# Shaping a minibinder against methionine–tRNA ligase

The target is methionine–tRNA ligase, the enzyme that attaches methionine to its transfer RNA.

Target sequence, possibly a single domain: MKYAPIKPEITFDDFAKVDIRVGKIVEVSEVAKSDKLMKLTVDFGDHTRSILAGIKQERDDPKEIEGKQALFVVNLPERKMAGEVSQGMLFDIGYEDKLQPCLACPENEMPNGARAG

Starting 94-residue binder: QKLFDSKKFQKLLKQLRKDLFDYEKSGFSVDDLQALDAAAEKLADLIQKKYGDDKLEAAFWDAYIDLEKGVEQGEGTPEELFDAFEAFLKRALQ

The target site includes a charged loop at K33–L37, a partly stranded segment at P77–A82, and loop residues Y95 and E96. The binder meets it with helices 2 and 3.

All structures and outcomes here reflect a computational prediction, not an experiment. Each round is compared with the reference, the best design so far. Below, residues belong to the binder unless marked as the target's.

## Round 1: Y64M/K69R

On helix 3, Y64 grazes target R79 and K69 rests against target Y95. The variant comes out behind in the prediction. R69 adds a hydrogen bond to target Y95, but M64 has no lasting contact and the binder shifts. The tyrosine may help position the helix.

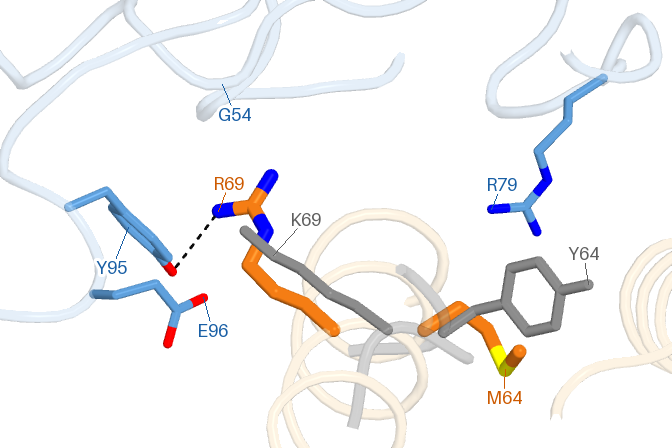
Y64M/K69R near target R79, Y95 and E96, with old side chains gray, new ones orange and target residues blue. Only one of the repeated predictions is pictured each time, with dashes for its possible hydrogen bonds; the text counts only contacts that most of the models share.

## Round 2: W61Y/E75N

W61, on helix 3, lies against target M81 and A82, while loop residue E75 has no stable partner. Predicted affinity is lower. Y61 touches target K33 and A82 but loses M81, and N75 stays unengaged. The smaller ring probably covers this nonpolar patch less well.

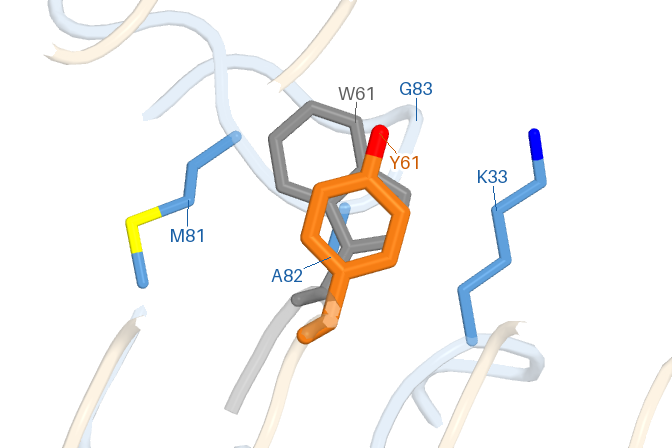
W61Y beside target K33, M81 and A82.

## Round 3: Q34H/K69D

Q34, on helix 2, makes no consistent contact, whereas K69 leans on target Y95. The pair is predicted to be advantageous and becomes the reference. H34 hydrogen-bonds to the backbone of target E78, while D69 loses contact. The new bond may outweigh that loss, although neither replacement is tested alone.

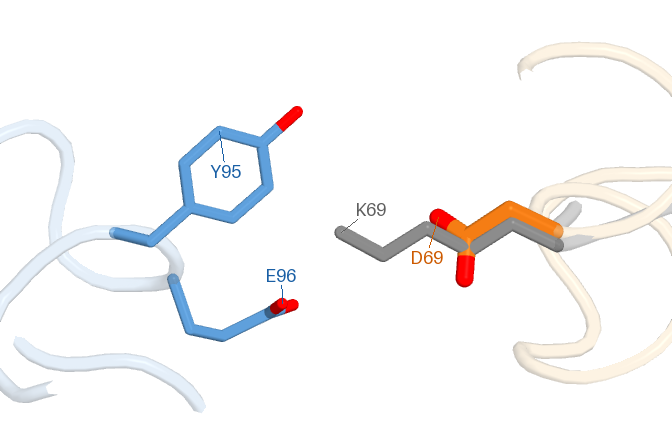
K69D with target Y95 and E96.

## Round 4: E57R/W61F

On helix 3, E57 forms a salt bridge with target K33, and W61 covers target M81 and A82. This combination is computed to be strongly unfavorable. The binder cannot be placed reliably. Arginine may repel the lysine, while phenylalanine offers less surface than tryptophan.

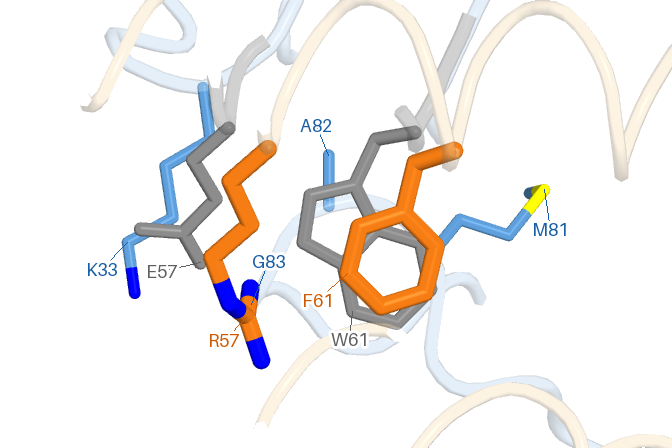
E57R/W61F with target K33, M81 and A82.

## Round 5: F28G/E68M

Loop residue F28 has no regular target partner, and E68, on helix 3, pairs with the charge of target R79. The variant comes out ahead in the prediction, so both replacements are kept. G28 remains unengaged, M68 only brushes target R79, and I65 loses its contact with target M81. These contacts do not explain the gain.

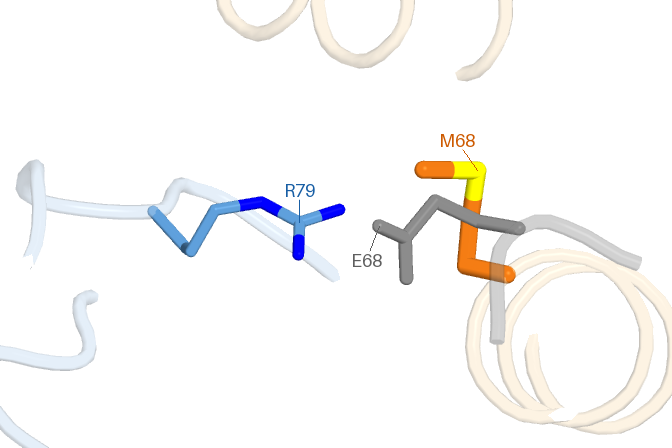
E68M beside target R79.

## Round 6: F21M/Q73F

F21, on helix 1, has no persistent target contact, and Q73, on helix 3, skims target K7 and E96. The replacements are predicted to be tolerated, leaving the reference unchanged. F73 settles against target Y95 and E96 without evident benefit, and M21 finds no partner.

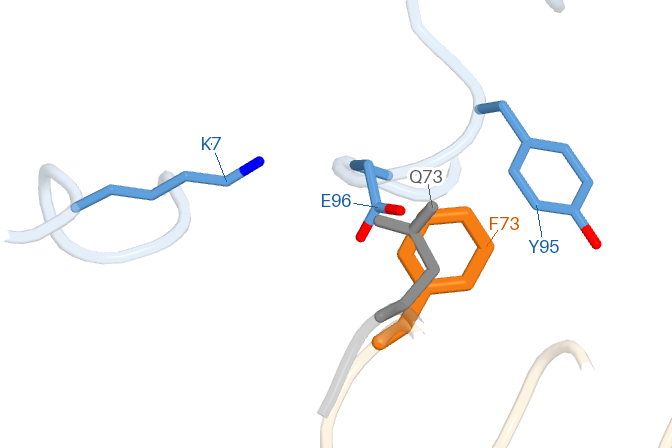
Q73F near target K7, Y95 and E96.

## Round 7: W61V/E75D

W61 sits on target M81 and A82, while E75 now lies near the like charge of target E96. The prediction puts this variant behind. D75 has no steady contact, and V61 reaches only target A82. Valine is probably too short to span the patch.

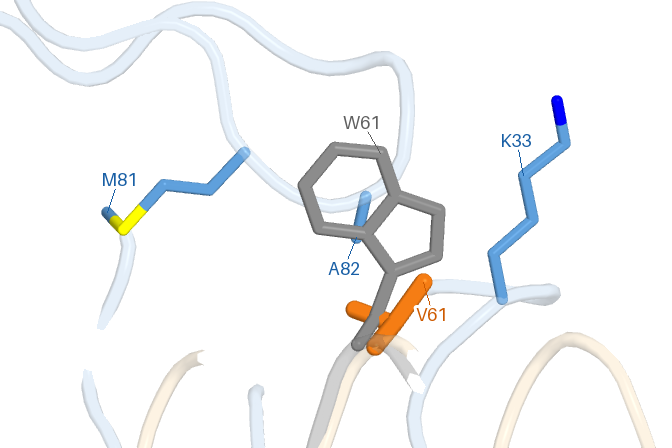
W61V with target K33, M81 and A82.

## Round 8: L33I/D37E

On helix 2, L33 contacts target P77 and R79. D37 makes a salt bridge to target R79 and a hydrogen bond to the backbone of target K80. Predicted affinity is about the same, and the reference stands.

I33 preserves the packing, and E37 keeps the backbone bond but trades the salt bridge for packing. I65 regains target M81 as H34 loses its hydrogen bond, so gains and losses may cancel.

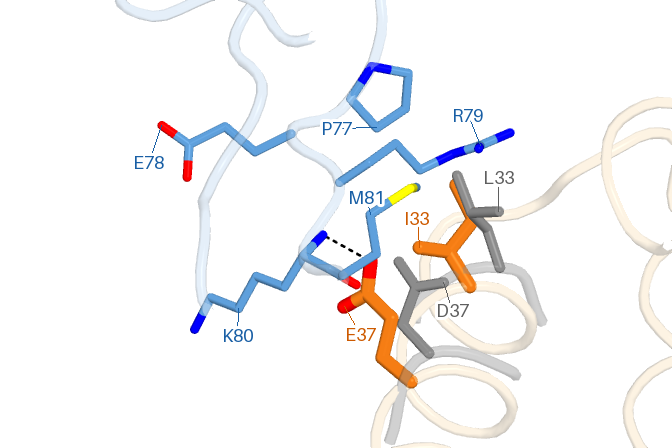
L33I/D37E along target P77–M81.

## Round 9: Q73N/E75N

Q73 lightly touches target K7 and E96, with E75 near the latter's negative charge. The change is computed to be neutral and is not retained. N73 hydrogen-bonds to target E96, D69 does so to target Y95, and N75 removes the like-charge pairing. Polar contacts here seem to add little.

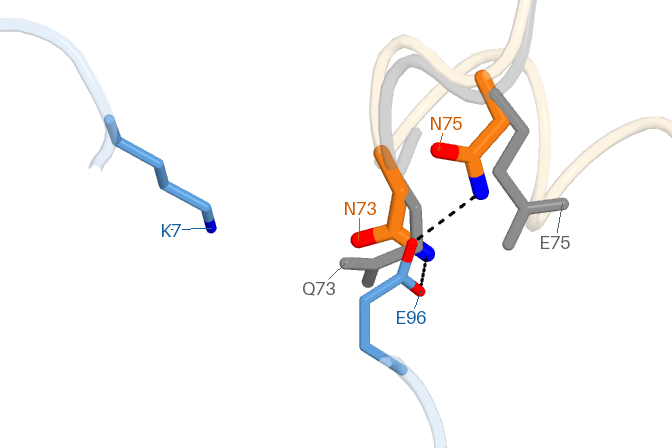
Q73N/E75N near target K7 and E96.

## Round 10: Y64I/Q73H

Both residues make glancing contacts, Y64 with target R79 and Q73 with target K7 and E96. Their replacement is predicted to be damaging. Yet H73 hydrogen-bonds to target E96, D69 engages target Y95, and I65 packs against target M81, which I64 grazes. The contacts leave the loss unexplained, although round 1 also removes Y64.

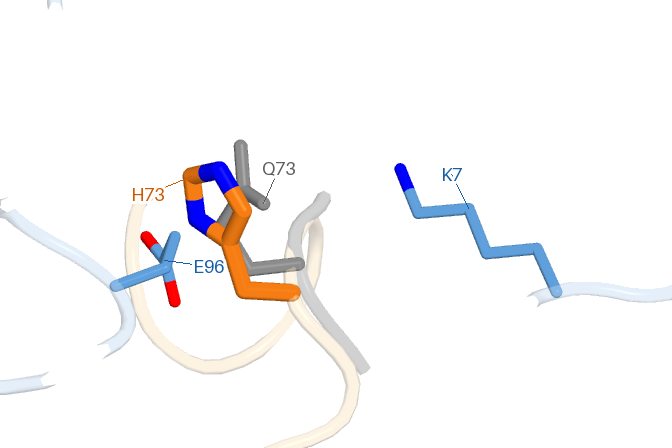
Q73H with target K7 and E96.

## Round 11: A58M/D62I

On helix 3, A58 touches target K33 and S34, while D62 hydrogen-bonds to target S34 and the backbone of target D35. Predicted affinity is far lower, and no dependable binding arrangement emerges. An isoleucine side chain cannot accept those hydrogen bonds, a plausible cause, though methionine may contribute.

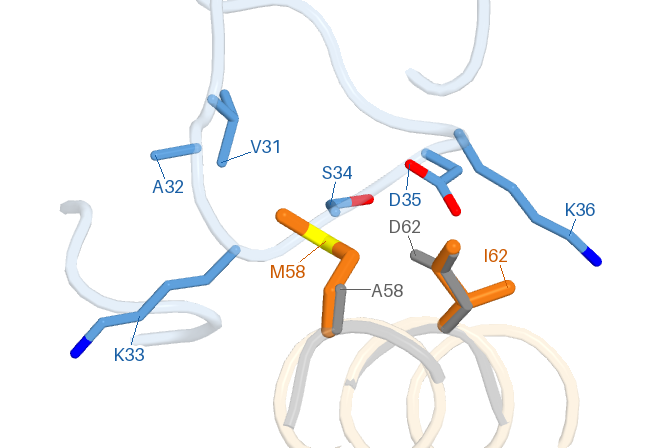
A58M/D62I laid onto the reference pose, beside target V31–K36.

## Round 12: A58K/E75R

A58 abuts target K33 and S34, and E75 neighbors target E96. The variant comes out level in the prediction, so the reference stays. K58 forms a salt bridge with target D35, and R75 another with target E96. The cost of pulling these charges from water may offset their attraction.

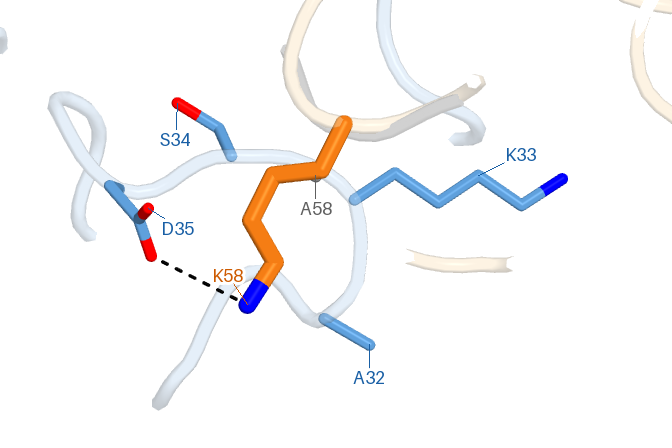
A58K beside target A32–D35.

## Round 13: L33D/W61Y

L33 rests on target P77 and R79, and W61 on target M81 and A82. The pair is predicted to be severely damaging, with the binder's placement left uncertain. Because W61Y accompanies a smaller loss in round 2, putting a charge into the packing at position 33 probably adds harm.

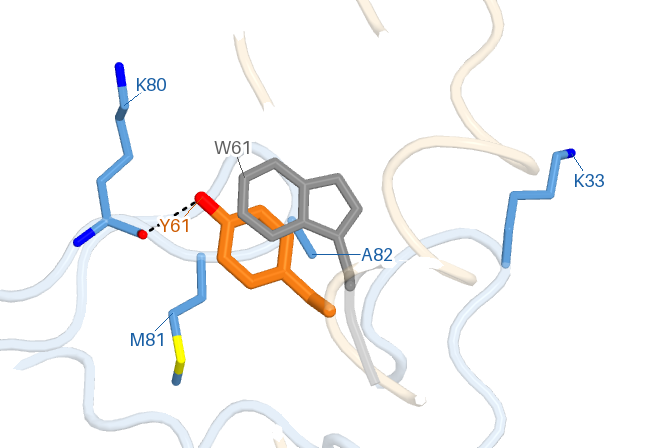
W61Y with target K33, K80, M81 and A82.

## Round 14: W61E/I65Y

W61 covers target M81 and A82 while I65, one turn along, meets target L37. This variant falls far behind in the prediction. E61 hydrogen-bonds to the backbone of target A82, Y65 contacts target L37 and M81, and E41 gains a salt bridge to target K80. These additions apparently cannot replace tryptophan's broad nonpolar face, though Y65 may carry its own cost.

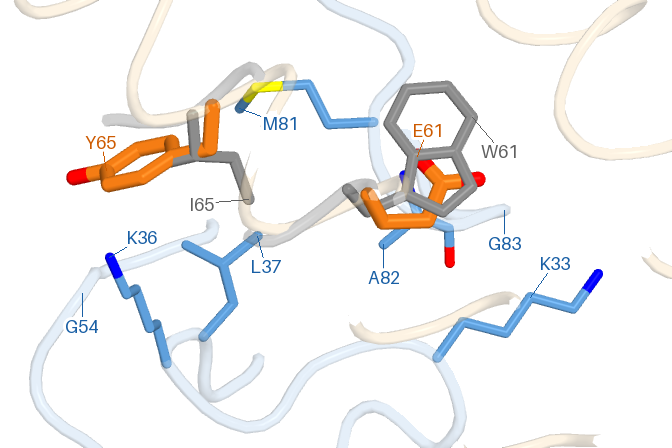
W61E/I65Y near target L37, M81 and A82.

## Round 15: A58I/E72F

A58 lies against target K33 and S34, and E72, also on helix 3, just reaches target R79. Predicted affinity is higher, and the variant becomes the reference. I58 extends the packing to target D35, while F72 has no lasting contact. A closer fit to the loop is plausible, but the two effects are not separated.

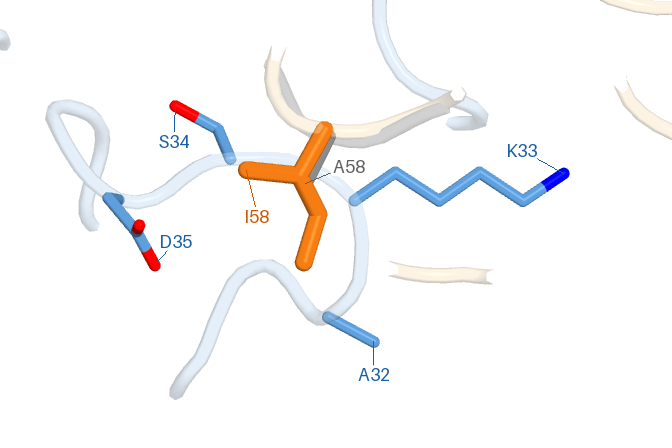
A58I beside target A32–D35.

## Round 16: L33P/E57D

L33 packs against target P77 and R79, and E57 pairs with target K33. The result is computed to be highly unfavorable. The binder adopts a different pose, with P33 on target E96 and D57 hydrogen-bonded to the backbone of target A82 and G83. Proline may distort helix 2, and the shorter aspartate may reach the lysine poorly.

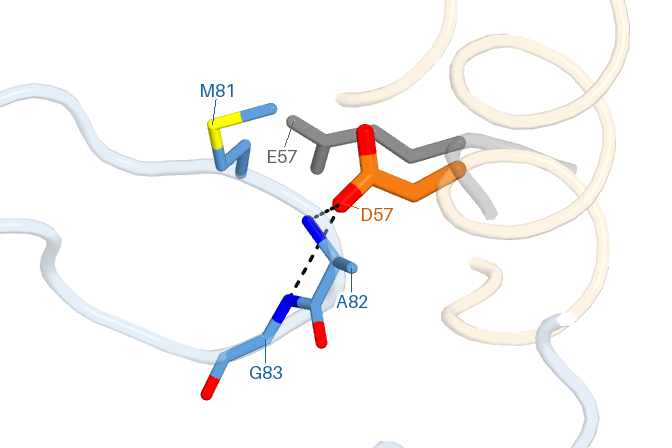
E57D near target M81, A82 and G83, with the reference binder laid onto the variant's pose.

## Round 17: E57Q/W61A

E57 bridges to target K33, and W61 contacts target M81 and A82. The prediction leaves this variant far behind. Q57 disengages, A61 retains only target A82, and D37 loses packing and its backbone hydrogen bond. A new salt bridge from E41 to target K80 seemingly cannot compensate for removing both a charge pair and a large ring.

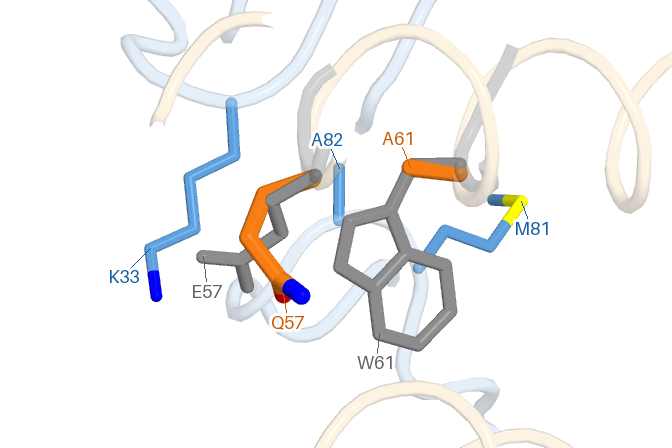
E57Q/W61A with target K33, M81 and A82.

## What the target wants from a binder

The best design comes from round 15. It carries F28G/Q34H/A58I/E68M/K69D/E72F and comes out far ahead of the start in the prediction, with a confidently modelled interface.

Final sequence: QKLFDSKKFQKLLKQLRKDLFDYEKSGGSVDDLHALDAAAEKLADLIQKKYGDDKLEIAFWDAYIDLMDGVFQGEGTPEELFDAFEAFLKRALQ

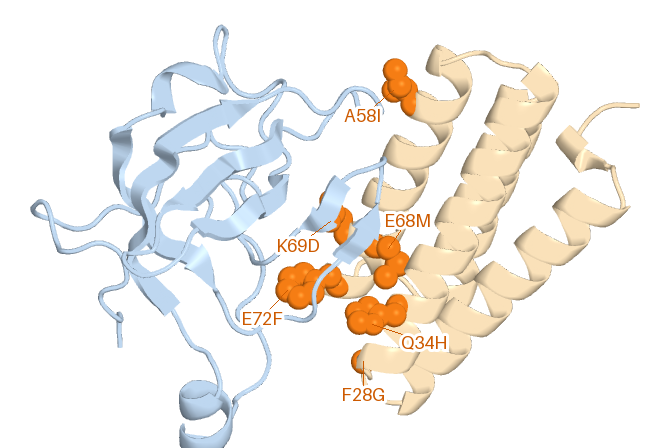
The final complex, with the target pale blue, the binder pale orange and side chains differing from the start as orange spheres.

The predictions favor nonpolar packing bordered by well-placed polar groups. On helix 3, they favor tryptophan at 61 over target M81 and A82, glutamate at 57 for target K33, and a hydrogen-bond acceptor at 62 for target S34 and the D35 backbone. Isoleucine suits position 58, while I65 meets target L37 and D66 pairs with target K36.

On helix 2, the favored design has an aliphatic residue at 33 against target P77 and R79, histidine at 34 for the target E78 backbone, and an acid at 37 for target R79 and K80.

The predictions argue against shrinking W61, replacing E57, D62 or Y64, and putting aspartate or proline at 33. Extra contacts around target Y95 and E96 bring no clear computed benefit. Since every round pairs two replacements, these preferences for individual positions remain inferences.